The target is a tail assembly chaperone, or possibly one domain of it. The site is a largely helical surface, centred on a helix whose exposed hydrophobic side chains lead into a cluster of acidic ones.

Target sequence: MIKAVLKDYALAEVDESGDIVSVPEKTFIQPFVTARYTYRALEIHADATDEEFGKTERDVMDEMMTLVLDIFKGQFTFDDILDGVQSDELFDWLRDIMDQVMVKDKKKAQLKKKAEAAQK

The starting design is a 63-residue minibinder: MTEVERNEEMLRGLRRIRRAFIRALESGKIDGGYADYLRAAIEVVDDMIAATKAALRRAEARS

Co-folded model of the target and the binder:
Amino acid sequence: MIKAVLKDYALAEVDESGDIVSVPEKTFIQPFVTARYTYRALEIHADATDEEFGKTERDVMDEMMTLVLDIFKGQFTFDDILDGVQSDELFDWLRDIMDQVMVKDKKKAQLKKKAEAAQK
Amino acid sequence: MTEVERNEEMLRGLRRIRRAFIRALESGKIDGGYADYLRAAIEVVDDMIAATKAALRRAEARS
């Protein structure tokens, strides 16, 4: 199962000072991880880590965007991503979806717990 | 492209991916949290290699 969460900033609630107090969210689900998606996600990560291929951060982000849109089969669009994810969070948002495709949910949760504990 | 050829191409791709992850881990530039993710990703790649080898053997038996 793969999840993507997008915010709708047009419907954000603001307080009297103009500060955002809440933003509605929509969750999208792809229930099946196919070997094709896993292979593509692994390939993107390999290209990003392998100096031999020389891909830029922009190239990697473009590949991630394409794969995410393919995974969710038109449940949301390129524009929905750009409008629903803050600019400084877009790369991490894409990478999180790629990690869901590459690593089993249980093992990913275990590894995240270990990484968080190590930082404390 | 034949079934045999498709599986052989998949194996080459998976082995390339595996090599890239190993090189990253050996570089010494990867912190412990991301290194653990790469090790988990290598396990996934190894599972896919095993499955692809099995598919290749079946394809060769059919050809």
């Amino acid at each position: 199962m793969i999840k993507a969460v997008l915010k709708d900033y047009a419907l954000a609630e603001v307080d009297e000072s103009g500060d955002i107090v809440s933003v509605p969210e929509k969750t999208f689900i792809q229930p099946f991880v196919t070997a094709r998606y896993t292979y593509r996600a692994l390939e993107i990560h390999a290209d990003a880590t392998d100096e031999e291929f020389g891909k830029t951060e922009r190239d990697v982000m473009d590949e991630m965007m394409t794969l995410v849109l393919d995974i969710f089969k038109g449940q949301f669009t390129f524009d929905d991503i750009l409008d629903g994810v803050q600019s400084d969070e877009l790369f991490d948002w894409l990478r999180d979806i790629m990690d869901q495709v590459m690593v089993k949910d249980k093992k990913k949760a275990q590894l995240k717990k270990k990484a968080e504990a190590a930082q404390k | 492209m034949t079934e045999v050829e498709r599986n052989e191409e998949m194996l080459r791709g998976l082995r390339r991916i595996r090599r890239a992850f190993i090189r990253a881990l050996e570089s010494g530039k990867i912190d412990g949290g991301y290194a653990d993710y790469l090790r988990a990703a290598i396990e996934v790649v190894d599972d896919m290699i095993a499955a692809t080898k099995a598919a290749l053997r079946r394809a060769e038996a059919r050809s």

At the outset, the binder's first helix lays Met10, Leu14, Ile17, Ala20 and Phe21 along the target from Tyr39 to Asp50, while its Arg16 pairs with target Glu43 and Asp47. From the binder's second helix, Val45 meets target Leu42, and Met48 rests on target Thr38 and Tyr39. Each round mutates the parent sequence, meaning the best design so far. All the structures and outcomes here are computed predictions, and none has been checked by experiment.

## Round 1: Met48Ile

Met48Ile ranks lower than the starting design. The methionine reaches from the second helix to target Thr38 and Tyr39, and with isoleucine there the binder cannot be placed reliably. Both residues are hydrophobic, so the length and flexibility of methionine probably matter.

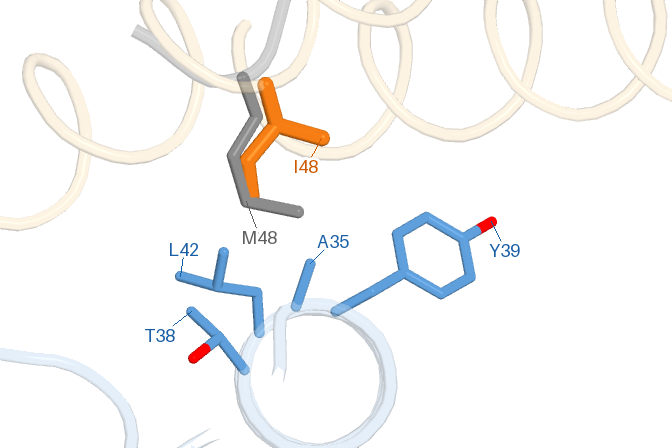
Binder Met48Ile, with the old side chain in gray, the new one in orange, and target Ala35, Thr38, Tyr39 and Leu42 in blue. Throughout, dashed lines are the polar contacts of just the one model drawn; only those that persist from model to model count as bonds in the text.

## Round 2: Phe21Val

Phe21Val is predicted to be severely damaging. The phenylalanine ring on the first helix covers target Leu42, His45 and Ala46, whereas the valine variant has no dependable binding mode. Valine is presumably too short to span that patch, and Phe21 stays.

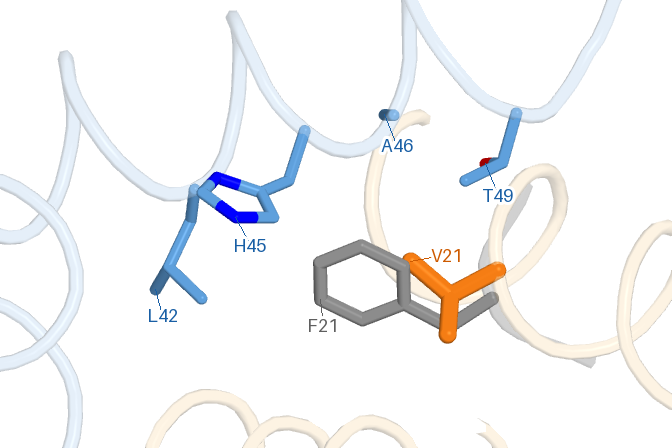
Binder Phe21Val beside target Leu42, His45, Ala46 and Thr49.

## Round 3: Ala41Ser

Ala41Ser ranks about level with the parent sequence. This second-helix alanine only grazes target Leu42, and serine brushes both that residue and target His45. Binder Tyr37 also settles against the histidine, but these small adjustments bring no clear benefit and the mutation is not kept.

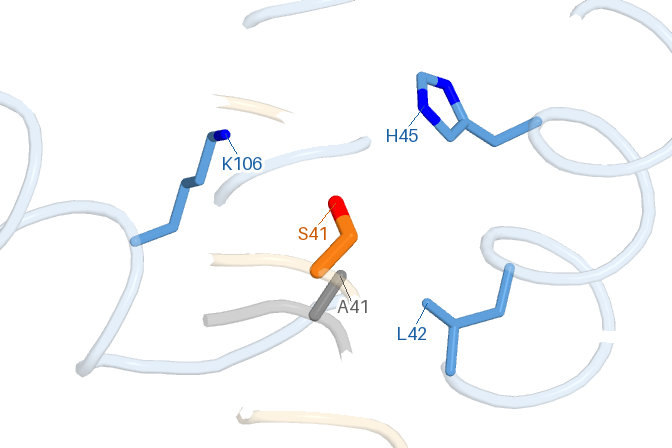
Binder Ala41Ser with target Leu42, His45 and Lys106.

## Round 4: Ala20Val

With Ala20Val, predicted binding is stronger. Alanine on the first helix touches target Ala46 and Asp50; valine keeps both and reaches Thr49 too, suggesting that its extra methyl groups fill spare room at the end of the target helix. Elsewhere, binder Tyr34 gains a hydrogen bond to target Thr49, and binder Arg16 gives up its salt bridge to target Glu43. Val20 enters the parent sequence.

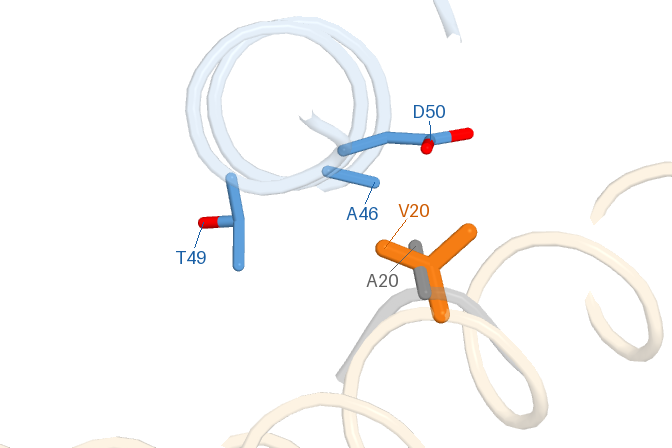
Binder Ala20Val next to target Ala46, Thr49 and Asp50.

## Round 5: Tyr34Glu

Tyr34Glu ranks higher and is carried forward. The tyrosine, early in the second helix, leans on target His45 and hydrogen bonds to it and to Thr49. Glutamate retains only the hydrogen bond to the histidine but adds a salt bridge to target Arg95. That charge pair appears to be worth more than the ring packing and the threonine contact it replaces.

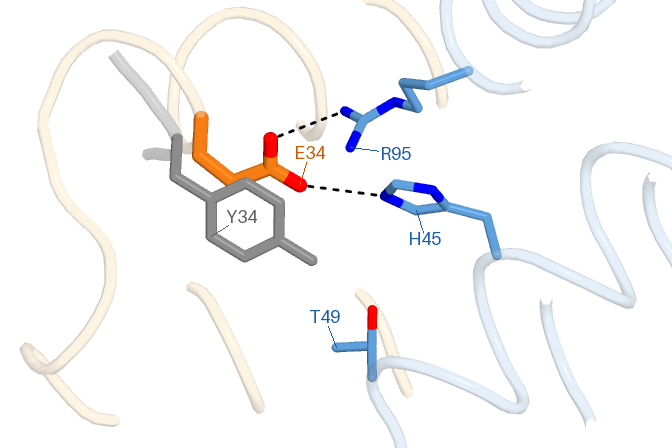
Binder Tyr34Glu among target His45, Thr49 and Arg95.

## Round 6: Met48Glu

The Met48Glu variant is expected to be a much weaker binder. In the current parent sequence, methionine lies against target Ala35, Thr38 and Tyr39. Glutamate holds only Thr38 of these, although it finds a salt bridge to target Lys104. Binder Arg16 also loses its pairing with target Asp50, and binder Glu34 its hydrogen bond to target His45. The new charge pair seems a poor exchange for hydrophobic cover.

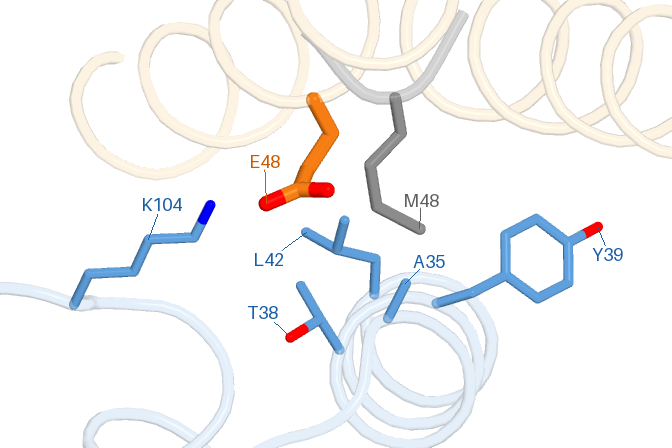
Binder Met48Glu with target Ala35, Thr38, Tyr39, Leu42 and Lys104.

## Round 7: Tyr37Leu

Tyr37Leu is predicted to be advantageous. From the second helix, tyrosine contacts target Asp99 and Val103. Leucine adds target Met102 to these, and binder Val44 now meets target Val103 as well. A compact aliphatic side chain may let the two helical surfaces sit together more snugly. Leu37 joins Val20 and Glu34 in the parent sequence.

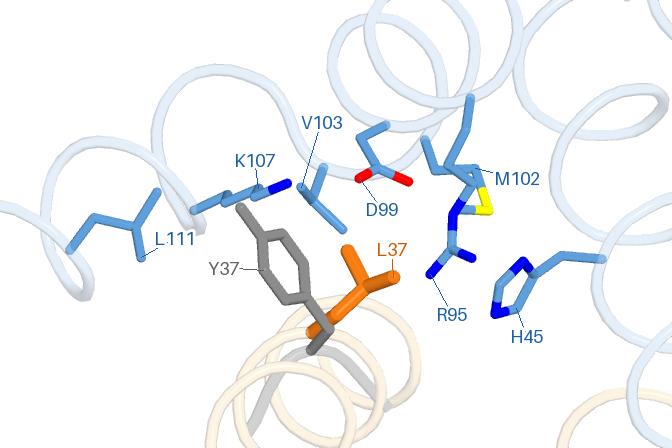
Binder Tyr37Leu with target residues including Asp99, Met102 and Val103.

## Round 8: Phe21Tyr

Phe21Tyr leaves predicted binding about the same. The ring still covers target Leu42, His45 and Ala46, and the tyrosine adds hydrogen bonds to His45 and the backbone of Leu42. Binder Asp47 gains a salt bridge to target Lys104, but binder Leu37 parts from target Met102 and Val103, and binder Val44 from target Lys106. The gains and losses may cancel, and phenylalanine is retained.

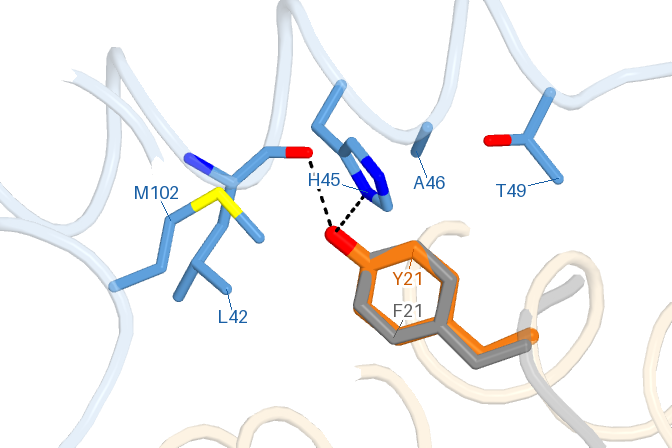
Binder Phe21Tyr alongside target Leu42, His45, Ala46, Thr49 and Met102.

## Round 9: Ile17Glu

Ile17Glu ranks far lower than the parent sequence. This isoleucine sits in the middle of the first helix's binding face, surrounded by target Tyr39, Leu42, Glu43 and Ala46. No convincing complex emerges with glutamate, probably because it would bury a negative charge in mostly nonpolar surroundings, right beside the target's own Glu43.

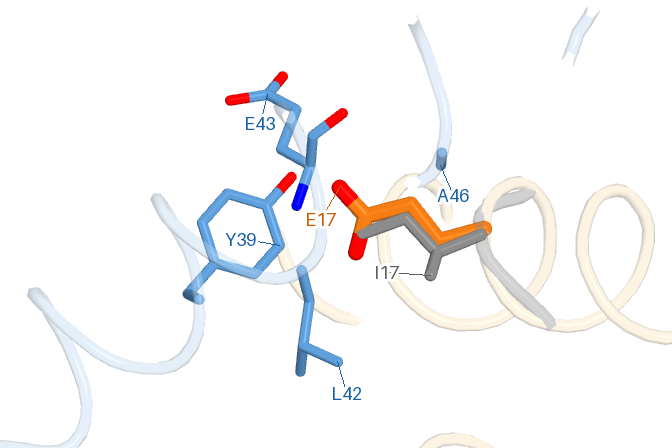
Binder Ile17Glu, laid onto the pose of the parent sequence, with target Tyr39, Leu42, Glu43 and Ala46.

## Round 10: Ala40Val

Ala40Val is predicted to be tolerated, without an advantage. Alanine on the second helix touches target Val103, and valine extends that contact to Lys106 and Lys107. Meanwhile binder Leu37 slips off target Met102, which may offset the extra packing. The parent sequence is unchanged.

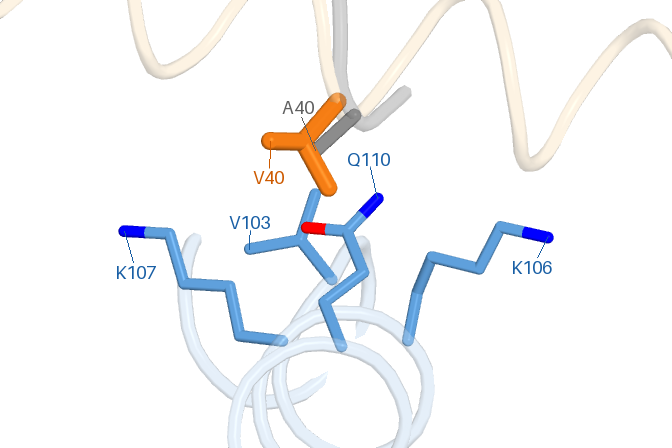
Binder Ala40Val facing target Val103, Lys106, Lys107 and Gln110.

## Round 11: Ala41Leu

Ala41Leu makes little difference to the ranking and is not adopted. Where alanine hardly reaches target Leu42 and Val103, leucine sits against target Leu42, His45 and Met102. However, binder Leu37 loses target Asp99 and Met102, and binder Arg16 loses its salt bridge to target Asp50. The two binder leucines, a helical turn apart, may be competing for the same surface.

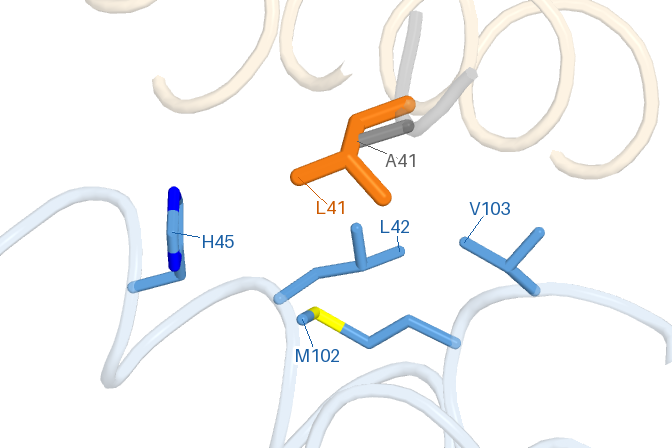
Binder Ala41Leu among target Leu42, His45, Met102 and Val103.

## Round 12: Ala40Lys

Predicted binding is weaker with Ala40Lys. Lysine touches target Val103 as alanine does, but binder Val44 loses its contact with that residue. Since valine is tolerated here, a plausible cause is the positive charge brought near target Lys106 and Lys107.

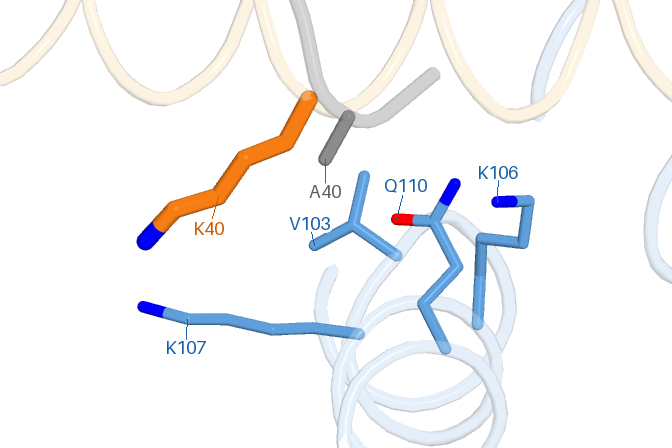
Binder Ala40Lys with target Val103, Lys106, Lys107 and Gln110.

## Round 13: Met48Glu with Leu37 present

Met48Glu, now made in the parent sequence that carries Leu37, again ranks far lower. Methionine here rests on target Ala35 and Tyr39, and this time the glutamate variant cannot be positioned with any certainty. The same outcome in two backgrounds supports the idea that this part of the target needs a nonpolar partner.

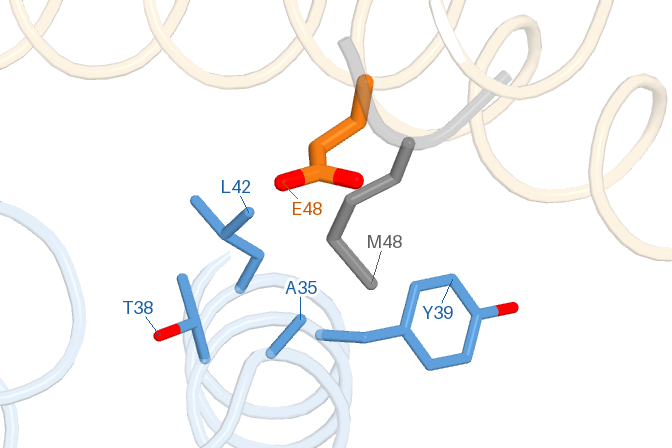
Binder Met48Glu beside target Ala35, Thr38, Tyr39 and Leu42.

## Round 14: Val45Phe

Val45Phe is predicted to be highly damaging. The second-helix valine fits against target Leu42, and substituting phenylalanine leaves the binding mode unresolved. Binder Ile17 and Phe21 already crowd around the same leucine, so there is probably no room for another ring.

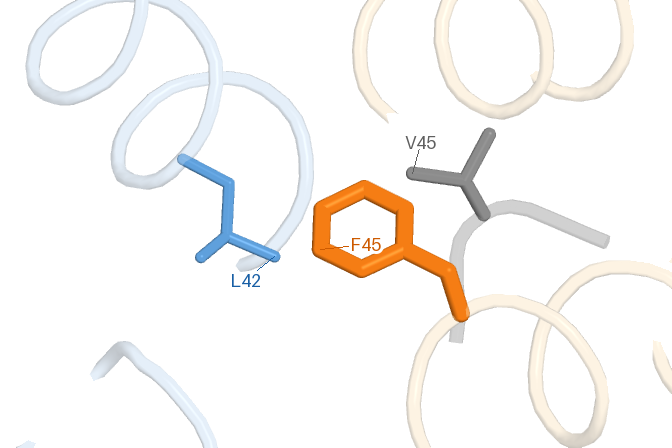
Binder Val45Phe opposite target Leu42.

## Round 15: Arg16Leu

Arg16Leu is expected to give a far weaker binder. The arginine extends from the first helix to form salt bridges with target Asp47 and Asp50. Leucine can form neither, and the variant has no well-defined placement on the target. The likely cost is leaving this acidic patch without a countercharge.

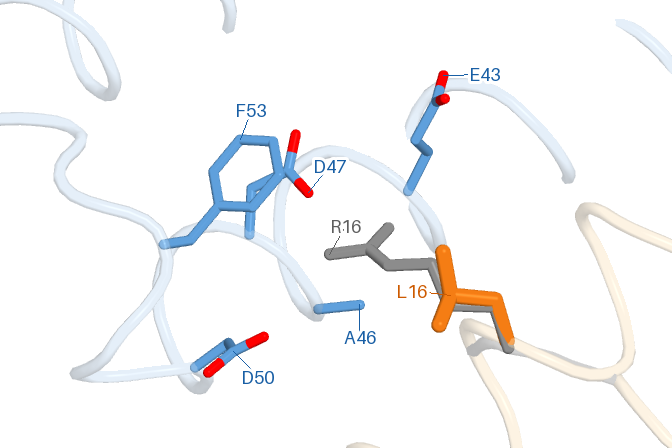
Binder Arg16Leu, superimposed on the pose of the parent sequence, with target Glu43, Ala46, Asp47, Asp50 and Phe53.

## Round 16: Ala40Met

Ala40Met ranks alongside the parent sequence, which keeps its alanine. Like valine, methionine broadens the contact from target Val103 to include Lys106 and Lys107, to no evident benefit. That a long neutral side chain is accommodated strengthens the case that lysine's trouble here is charge rather than size.

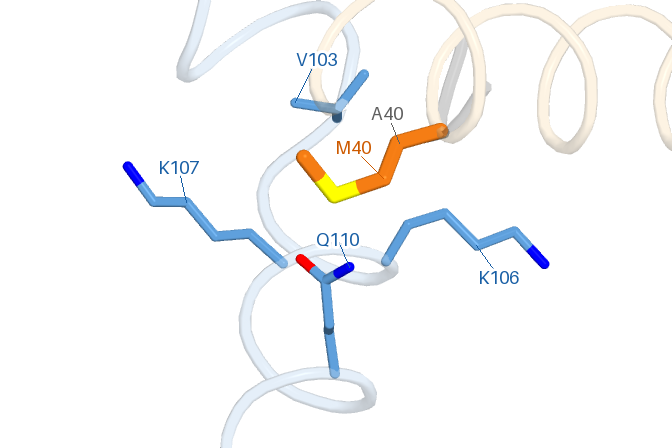
Binder Ala40Met next to target Val103, Lys106, Lys107 and Gln110.

## Round 17: Arg16Trp

With Arg16Trp, predicted binding is much weaker. Tryptophan cannot reproduce the arginine's salt bridges to target Asp47 and Asp50, and the modelled complex is again unreliable. Neither a large aromatic nor a smaller aliphatic residue stands in for arginine, which points to the positive charge as the important feature.

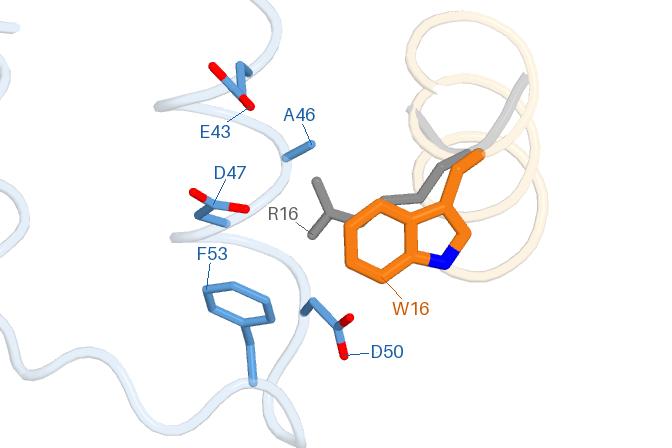
Binder Arg16Trp, overlaid on the pose of the parent sequence, with target Glu43, Ala46, Asp47, Asp50 and Phe53.

## Round 18: Gly13Ala

Gly13Ala is predicted to be tolerated but no better, and is not kept. Glycine on the first helix only skims target Tyr39, while alanine makes a fuller contact. Binder Asp47 switches its salt bridge from target Lys106 to Lys104, and binder Leu37 and Val44 lose target Val103 and Lys106, respectively. Alanine usually suits a helix better than glycine, but looser packing along the second helix may absorb any gain.

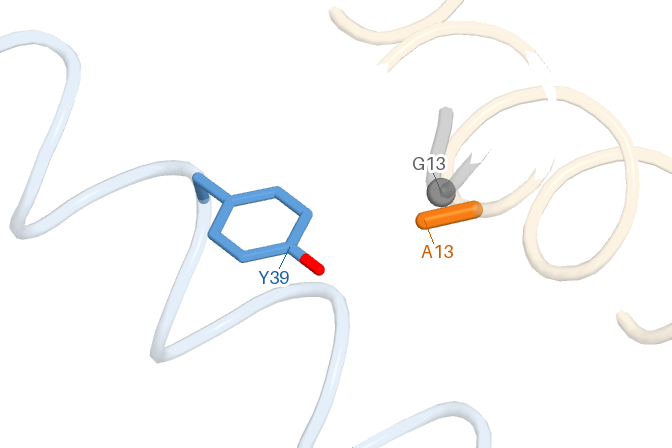
Binder Gly13Ala beside target Tyr39.

## Round 19: Asp36Glu

Asp36Glu leaves the ranking essentially unchanged. Either acid forms a salt bridge from the second helix to target Lys114, whose flexible side chain presumably adjusts to the extra methylene. Aspartate stays.

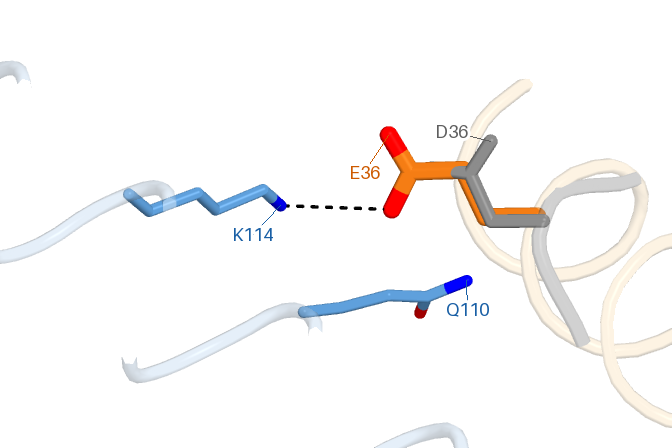
Binder Asp36Glu with target Gln110 and Lys114.

## The resulting design

The best design is Ala20Val + Tyr34Glu + Tyr37Leu, which ranks far higher than the start and has a confidently predicted interface.

Its sequence is: MTEVERNEEMLRGLRRIRRVFIRALESGKIDGGEADLLRAAIEVVDDMIAATKAALRRAEARS

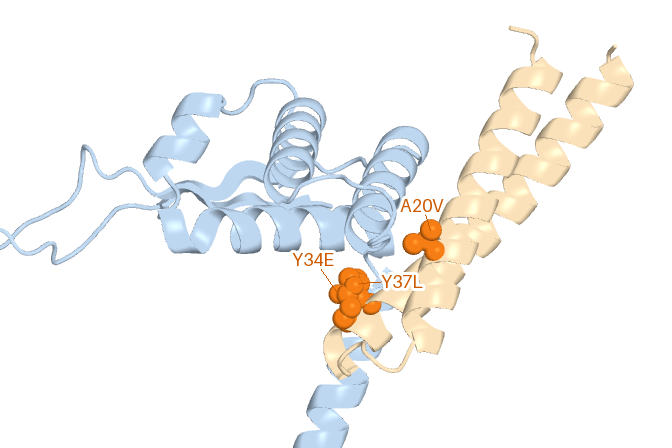
The whole final complex, with the target in pale blue, the binder in pale orange, and the side chains from Ala20Val + Tyr34Glu + Tyr37Leu as orange spheres.

## What the predictions favor

The predictions favor a closely fitted hydrophobic face over target Tyr39, Leu42 and Ala46. On the binder, that means a nonpolar residue such as isoleucine at 17, an aromatic ring at 21, a compact valine at 45 and a long, flexible methionine at 48. Binder Met10 and Leu14 also lie on target Tyr39, though neither is varied. Around this core, binder position 20 does better with valine than alanine, reaching target Thr49, and position 37 does better with leucine than tyrosine against target Met102 and Val103.

Complementary charges flank the core, with binder Arg16 facing target Asp47 and Asp50, and binder Glu34 engaging target Arg95 and His45. Binder positions 13, 36, 40 and 41 allow some variation, but added contacts there bring no predicted gain and often coincide with losses elsewhere. The changes to the binder that the predictions most disfavor are an acid at 17 or 48, a small residue in place of the ring at 21, a bulky ring at 45, and a hydrophobic replacement for Arg16. Less severely, they also disfavor the shorter, branched isoleucine at 48 and a positive charge at 40, near the target's lysines.